# Antibody variants against the iron-sulfur protein Ycf34

The surface in question on bacterial Ycf34 is a stretch of β-strands, together with a nearby helix and a little loop. The binder is an antibody Fv. All structures and binding outcomes here come from computer prediction, not from measurement.

Target sequence: MCICVDCRWVDRCQAYHAVERQHGVDHLSDVPDFEPRSPRIHVSVMDLPGGGAGIEWDVRACSSFTPDPGRWGRLRPGQAVPD

Starting design: VH: QVQLPESGPRLVKPSETLSLTCSVSGESISSSGYKDTWIRQHPGKGLEWIGNIKHDGDTYYSPSLKTRLTISIDTSKNQFYLRLNSATAADTAVYYCARGTDPSGIPNSPYFVMDVWGQGTTVTVSS VL: DIVMTQSPLSLPVTPGEPASISCRSSQSYGGFDVTVVPDWYLQKPGQSPQLLIYLDKYRFSGVPDRFSGSGSGTYFTLKISRVEAEDVGVYYCMQNVFPPLTFGQGTKVEIK

Computed backbone of the complex, before any changes:
Amino acid sequence: MCICVDCRWVDRCQAYHAVERQHGVDHLSDVPDFEPRSPRIHVSVMDLPGGGAGIEWDVRACSSFTPDPGRWGRLRPGQAVPD
Amino acid sequence: QVQLPESGPRLVKPSETLSLTCSVSGESISSSGYKDTWIRQHPGKGLEWIGNIKHDGDTYYSPSLKTRLTISIDTSKNQFYLRLNSATAADTAVYYCARGTDPSGIPNSPYFVMDVWGQGTTVTVSS
Amino acid sequence: DIVMTQSPLSLPVTPGEPASISCRSSQSYGGFDVTVVPDWYLQKPGQSPQLLIYLDKYRFSGVPDRFSGSGSGTYFTLKISRVEAEDVGVYYCMQNVFPPLTFGQGTKVEIK
Repeated sequence: MCICVDCRWVDRCQAYHAVERQHGVDHLSDVPDFEPRSPRIHVSVMDLPGGGAGIEWDVRACSSFTPDPGRWGRLRPGQAVPD
Repeated sequence: QVQLPESGPRLVKPSETLSLTCSVSGESISSSGYKDTWIRQHPGKGLEWIGNIKHDGDTYYSPSLKTRLTISIDTSKNQFYLRLNSATAADTAVYYCARGTDPSGIPNSPYFVMDVWGQGTTVTVSS
Repeated sequence: DIVMTQSPLSLPVTPGEPASISCRSSQSYGGFDVTVVPDWYLQKPGQSPQLLIYLDKYRFSGVPDRFSGSGSGTYFTLKISRVEAEDVGVYYCMQNVFPPLTFGQGTKVEIK
């Protein structure tokens, strides 16, 4: 679970932009201009439904985290928050 | 049955360019999704990644070799190449080519493994 | 760059007994604090390296089930449940989650 979805910087953050690319989802911004301090990226492996393996990236801690609960959802109304 | 024989001069003089060819057989080098890779192994030492190239010409180089290194591809000959300028004795090694593939299936992932390797060719840099 | 550190560097074994090799990754990457997932290669004497295990725990096609990988975060283990004579060689862990691709130093497994 990536904490960035509840961070005020989520649509500008270079770390979250990298998470979006890793997961093949649309970017909130094509030009992320915010460089976070000390993001901690947890990398894990999951079984894929059709066989094989996937890699997941999750930001689990970040010194620049600035709480804005529900921010991702407000930027994309009606869409499910990425997990 | 993809095969990746390496070829080129086995002796290189100091300051000259080390040049190697990897000939790909059993599959087209133009197939998308592959990262065609050079690895070397110094005498009595472990494996060192040199760099890789994709069919579209995108290259990725080891930071320690980047200033002397060129990797290129010729799809019409089904070959990719290593050029390492200004060779020194420290470049003496067995050089392998290998084919990188991504078994994870995640789009745009930089991850790959090397599931096919060449036999290796020894290059000695000496007067 | 992510540094992969293997232990032990030399591992004498008796055929039929288990063997275990560990691999630890550094955590710092470009201002990020990261974890990795390793891949494992075997280089038998006089041969090119071959892929054994990818993404920590998945055996590559044709690899016997006596080989297994486990671990999490920054510490990983390759286990051979019953060593056979054909298992001798140098084992390398590798990571390629965070460029550049880096190998461990190798663990030489040999019959004692």

Numbering is sequential along each chain rather than by an antibody scheme. Binder residues are marked HC (heavy chain) or LC (light chain), and unmarked residues belong to the target. The starting design, which cannot be placed reliably on the target, is the first running best.

## CDR-L1 and the other binding loops

The first variant combines HC Ser104 to Asn, LC Phe32 to Leu and LC Phe98 to Asp. If tested, it should come out behind the running best. The edits remove aromatic rings from CDR-L1 and CDR-L3, but neither design has a dependable pose, so contacts cannot explain the result. The start is kept.

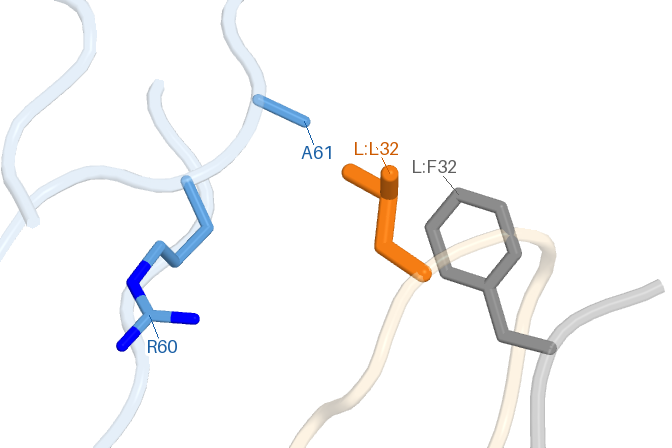
LC Phe32 to Leu near target Arg60 and Ala61, with the old binder laid onto the new pose, the old side chain gray, the new one orange and target residues blue. These views use one predicted model apiece and draw its polar contacts as dashes; only those that persist from model to model count as bonds in the text.

Changing LC Asp33 to Trp and LC Val36 to Tyr is predicted to compromise affinity. CDR-L1 gains two large aromatics and loses a charge, yet its position on the target stays unresolved and offers no explanation. Both edits are dropped.

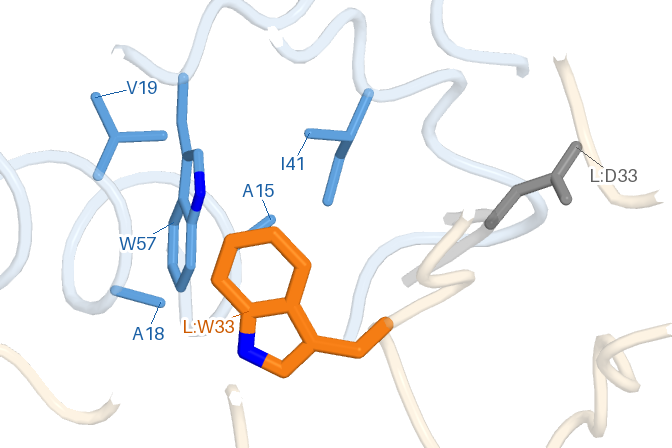
LC Asp33 to Trp near target Ala15, Ala18, Ile41 and Trp57, with the old binder laid onto the new pose.

## CDR-H3 and the target helix

HC Tyr60 to Asp with HC Pro110 to Arg probably makes a far better binder. A credible pose now appears. HC Arg110, in CDR-H3, lies against Arg21 and Gln22 and forms a backbone hydrogen bond with Gln22, despite sitting close to the like charge of Arg21. Replacing proline frees a backbone NH and may let the loop settle. HC Asp60, in CDR-H2, makes no lasting contact, though its share of the gain is unknown. This becomes the running best.

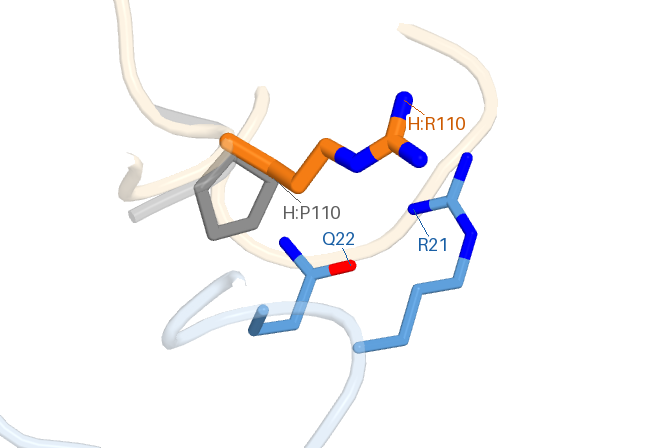
HC Pro110 to Arg beside target Arg21 and Gln22, with the old binder laid onto the new pose.

The variant with HC Arg110 to Trp and LC Gly31 to Leu is predicted to be strongly affinity-lowering. HC Trp110 still meets Gln22, but without the backbone bond or the Arg21 contact. LC Leu31 only grazes Ser38 and Pro39, while HC Asn108 leaves Gly24 and LC Val37 leaves Val43. Added bulk at either site may displace the loops. Neither edit is kept.

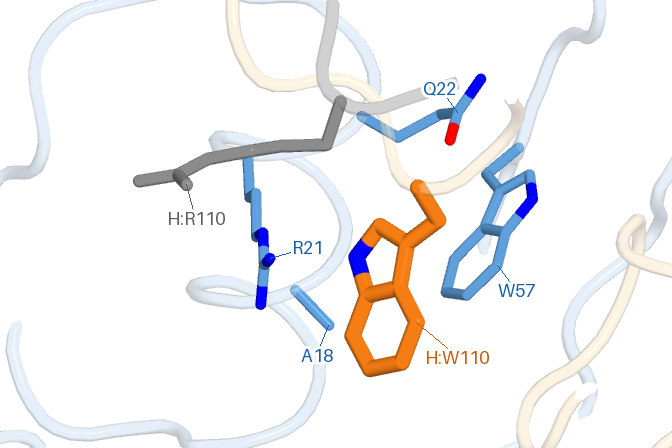
HC Arg110 to Trp among target Ala18, Arg21, Gln22 and Trp57.

## The strand face and its edge

Next come HC Ser104 to Tyr, LC Val36 to Ala and LC Tyr58 to Phe. The predicted call is much reduced binding, and the pose becomes uncertain again. In the running best, HC Ser104 and LC Val36 only skim the strands, whereas LC Tyr58, in CDR-L2, rests on Val45 and Ala53 and hydrogen-bonds to Asp47. Losing its hydroxyl could matter, as could crowding by HC Tyr104. The variant is set aside.

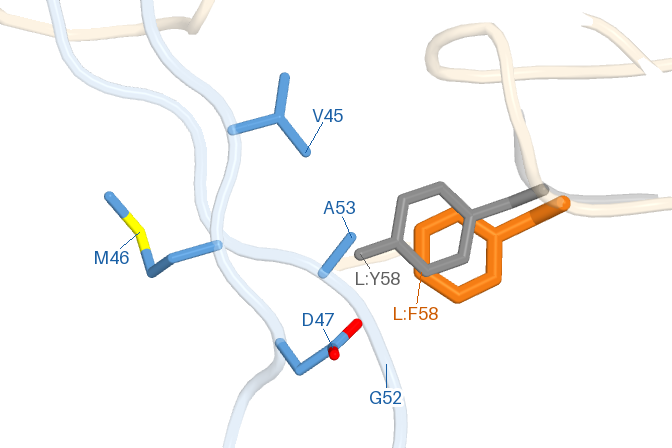
LC Tyr58 to Phe near target Val45, Asp47 and Ala53, with the variant laid onto the earlier design's pose.

A variant carrying HC Asn108 to His, HC Ser109 to Ile and LC Phe32 to Trp should come out ahead of the running best. LC Trp32 keeps the contacts with Ala15, Pro39 and Ile41 and adds Ala18, so the larger ring plausibly fills this nonpolar patch between helix and strand more fully. Neither new HC residue holds a steady contact. Elsewhere, LC Leu55 reaches Ala53, HC Ile106 leaves Ile55, and HC Arg110 moves away from Arg21 while gaining a hydrogen bond to Gln22. All three edits carry forward, with the credit undivided.

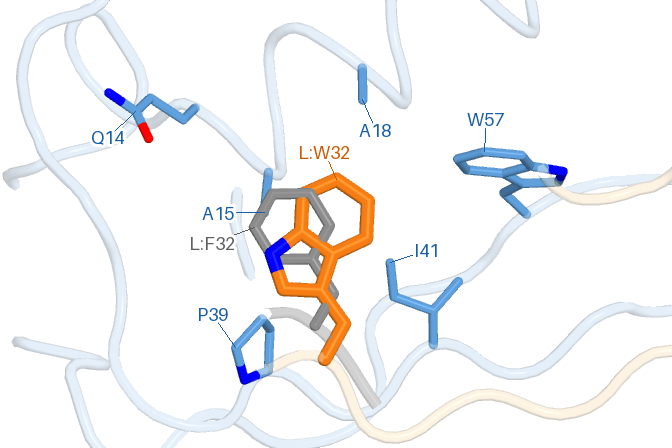
LC Phe32 to Trp among target Ala15, Ala18, Pro39, Ile41 and Trp57.

The edits HC Thr59 to Ala and LC Asp33 to Glu are predicted to boost affinity. HC position 59 stays off the target. LC Glu33 retains the backbone hydrogen bonds to Pro39 and Ile41 and still lies against Arg40, but the salt bridge to Arg40 goes. LC Thr35 gains packing on His42, and HC Arg110 loses a hydrogen bond to Gln22. CDR-L1 may fit the strand edge better, although the contacts do not clearly account for the gain. This is the new running best.

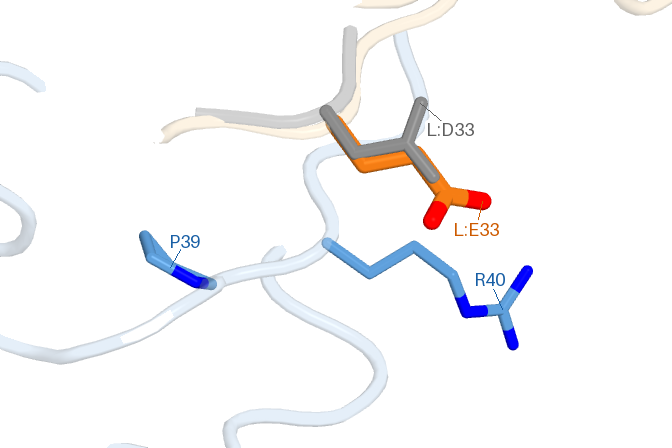
LC Asp33 to Glu beside target Pro39 and Arg40.

HC His108 to Ser plus LC Val34 to Glu probably gives a far worse binder. HC position 108 loses its slight touch on Gln22 and Gly24, and LC position 34 brushes Ile41 before and after. LC Thr35 comes off His42, and new salt bridges from HC Asp58 and HC Asp60 to Arg21 do not rescue the design. Valine favors an extended backbone, so glutamate may unsettle the pairing with the target strand. The running best stands.

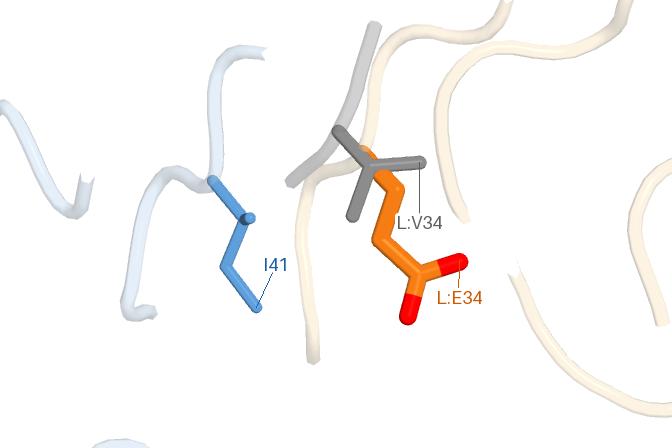
LC Val34 to Glu beside target Ile41.

## CDR-H3 along the rim

The variant pairing HC Ile106 to Asn with HC His108 to Ser is predicted to be affinity-preserving. HC Asn106 packs against Leu48 as isoleucine does, and HC Ser108 only brushes Gln22. Both positions seem tolerant, which points to LC Glu34 as the likelier problem in the previous variant. The running best is unchanged.

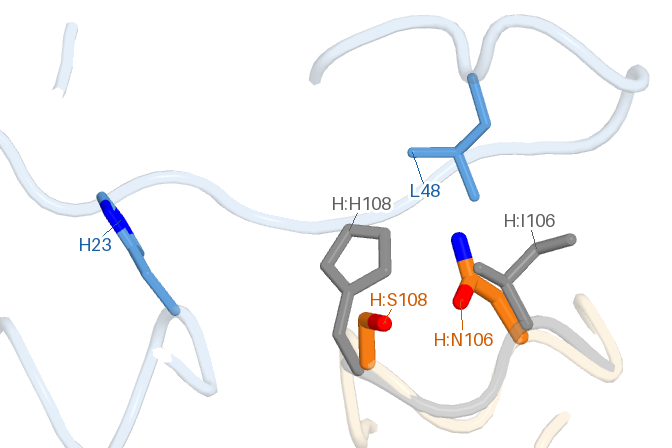
HC His108 to Ser and HC Ile106 to Asn, with target His23 and Leu48.

## CDR-L2 and CDR-L3 on the strands

For LC Leu55 to Ile with LC Phe98 to Ser, the predicted call is sharply reduced binding. LC Ile55 keeps Val45, Ala53 and Ile55 and adds Gly54. LC Phe98 covers Val43 and Trp57, but serine scarcely reaches Trp57, probably leaving this hydrophobic patch underfilled. LC Thr35 also loses His42 and LC Val37 loses Val45, despite new contacts elsewhere. The missing ring is the likelier cause, though it is not isolated. Both edits are discarded.

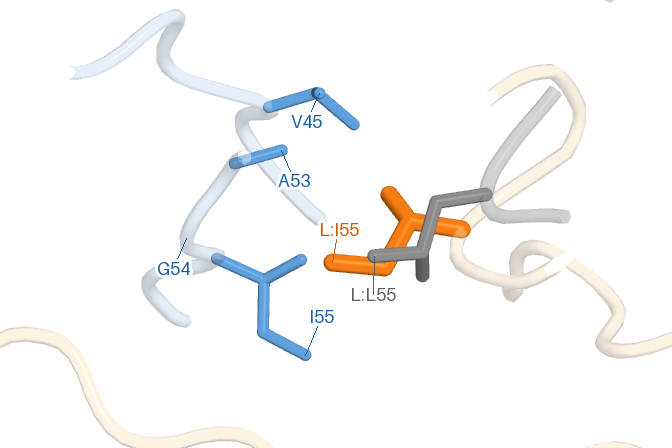
LC Leu55 to Ile against target Val45, Ala53, Gly54 and Ile55.

## CDR-H3 at the end of the helix

If HC His108 to Arg and HC Arg110 to Lys are tested together, they should come out level with the running best. HC Arg108 lies against His23 and hydrogen-bonds to the backbone of His23 and Gly24. HC Lys110 gives up what are by now only faint contacts around Gln22. HC Ser104 gains Gly52, while LC Thr35 loses His42. These changes may cancel, or this rim may contribute little. The edits are not taken forward.

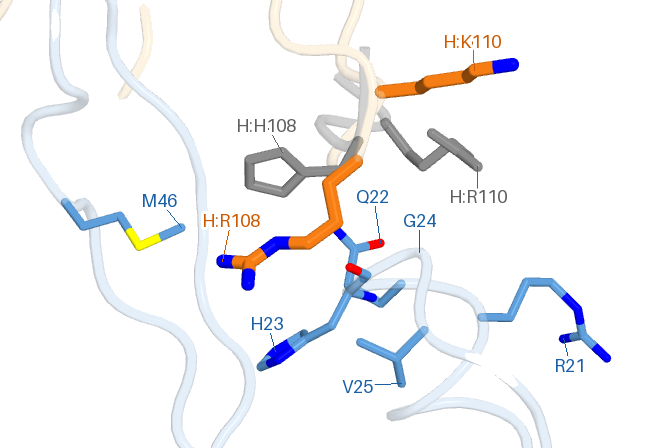
HC His108 to Arg and HC Arg110 to Lys near target Arg21, Gln22, His23 and Gly24.

## The light chain across the nonpolar face

Together, HC Ile109 to Val, LC Trp32 to Arg and LC Phe98 to Leu are predicted to compromise affinity severely. No reliable pose remains. HC Ile109 is marginal in the running best, but LC Trp32 spans Ala15, Ala18, Pro39, Ile41 and Trp57, and LC Phe98 covers Val43 and Trp57. A charge in the first patch and a smaller side chain in the second probably undermine both anchors. The running best stays.

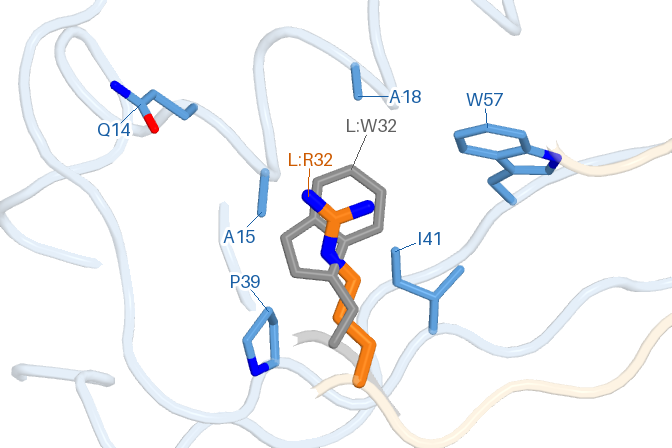
LC Trp32 to Arg among target Ala15, Ala18, Pro39, Ile41 and Trp57.

LC Val36 to Pro, LC Leu55 to Phe and LC Tyr58 to Phe probably make a far worse binder. LC Phe55 keeps the leucine's contacts and adds Gly54, while LC Phe58 touches Asp47 but cannot hydrogen-bond to it. LC Pro36 grazes Val43 as valine does, and neighboring LC Thr35 trades its side-chain bond to the Val43 backbone for a main-chain one. The lost bond to Asp47 or a proline-distorted loop could be responsible. None of the edits is kept.

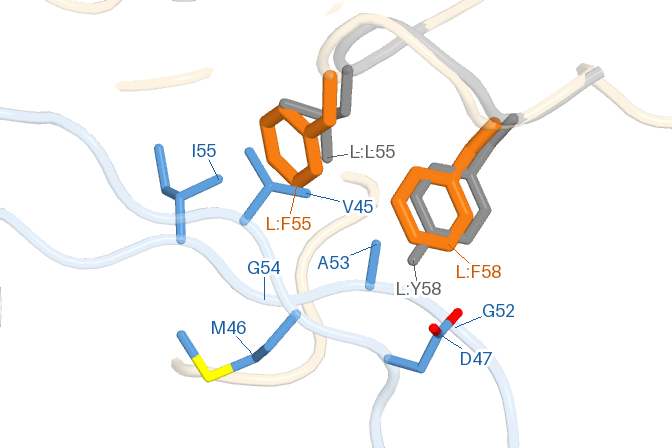
LC Leu55 to Phe and LC Tyr58 to Phe near target Val45, Asp47, Ala53 and Ile55.

The variant with LC Glu33 to Asp and LC Val97 to Gly is predicted to be strongly affinity-lowering. LC Asp33 keeps the same contacts as glutamate. LC Gly97 gains hydrogen bonds to Gln22 and Trp57 but forfeits the valine's packing on Val43, Ile55 and Trp57, probably leaving a cavity. LC Thr35 loses His42 and its bond to Val43, and LC Val37 loses Val45. New HC salt bridges to Arg21 and Glu56 fail to compensate, and the running best remains.

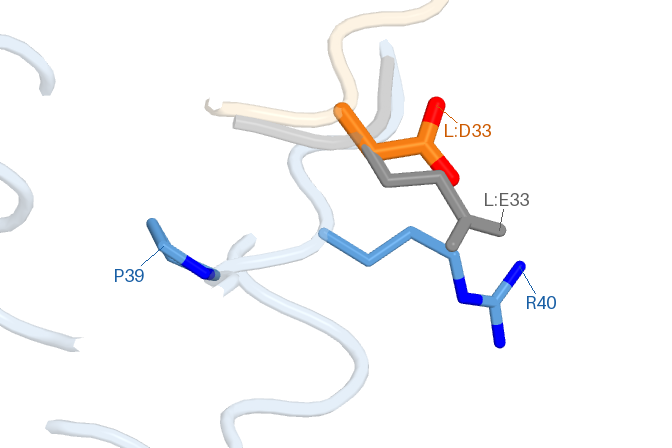
LC Glu33 to Asp beside target Pro39 and Arg40.

For LC Thr35 to Val with LC Tyr58 to Phe, the predicted call is reduced binding. Each edit removes a hydroxyl while preserving the packing. LC Val35 pairs with the backbone of Ile41 and Val43 but lacks threonine's side-chain bond to Val43, and LC Phe58 loses the bond to Asp47. Either loss could explain the drop, and both edits are left out.

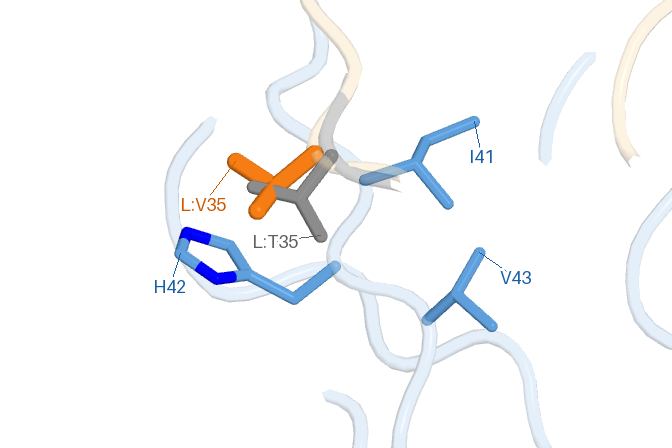
LC Thr35 to Val along target Ile41, His42 and Val43.

## What the Ycf34 surface favors

The best design overall carries HC Ala59, HC Asp60, HC His108, HC Ile109, HC Arg110, LC Trp32 and LC Glu33. It has a confidently modelled interface and is predicted to bind far better than the start.

Final design: VH: QVQLPESGPRLVKPSETLSLTCSVSGESISSSGYKDTWIRQHPGKGLEWIGNIKHDGDADYSPSLKTRLTISIDTSKNQFYLRLNSATAADTAVYYCARGTDPSGIPHIRYFVMDVWGQGTTVTVSS VL: DIVMTQSPLSLPVTPGEPASISCRSSQSYGGWEVTVVPDWYLQKPGQSPQLLIYLDKYRFSGVPDRFSGSGSGTYFTLKISRVEAEDVGVYYCMQNVFPPLTFGQGTKVEIK

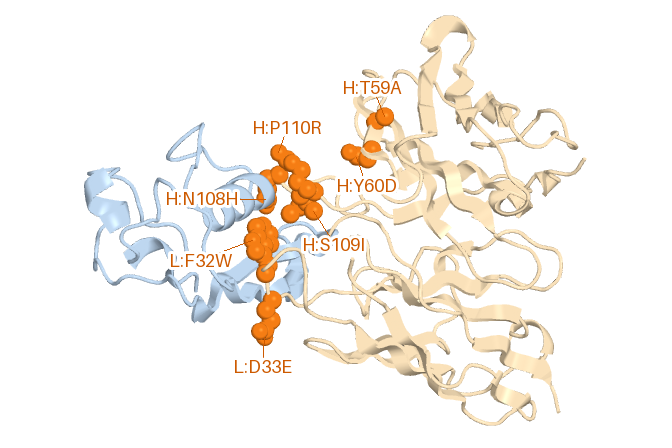
The whole final complex, with the target pale blue, the binder pale orange and side chains that differ from the start as orange spheres.

The predictions favor an interface led by the light chain, though every edit was made alongside others, so single-position lessons are inferences. They favor a large aromatic at LC 32 between helix and strand, and hydrophobic bulk from LC Val97 and LC Phe98 over Val43 and Trp57. LC Val37 and LC Leu55 cover Val45, with HC Tyr111 on Ile55 and HC Ile106 on Leu48.

Along the strand edge, the predictions favor an extended CDR-L1 whose LC Glu33 and LC Thr35 pair with the target backbone. The hydroxyls of LC Thr35 and LC Tyr58 look worth keeping, as every variant lacking the latter falls behind. HC 106 and 108 appear permissive, and a flexible basic residue seems to suit HC 110.

The predictions argue against shrinking the hydrophobic anchors, placing a charge at LC 32 or 34, or putting proline beside the paired strand. Extra salt bridges to Arg21 do not appear to make up for such changes.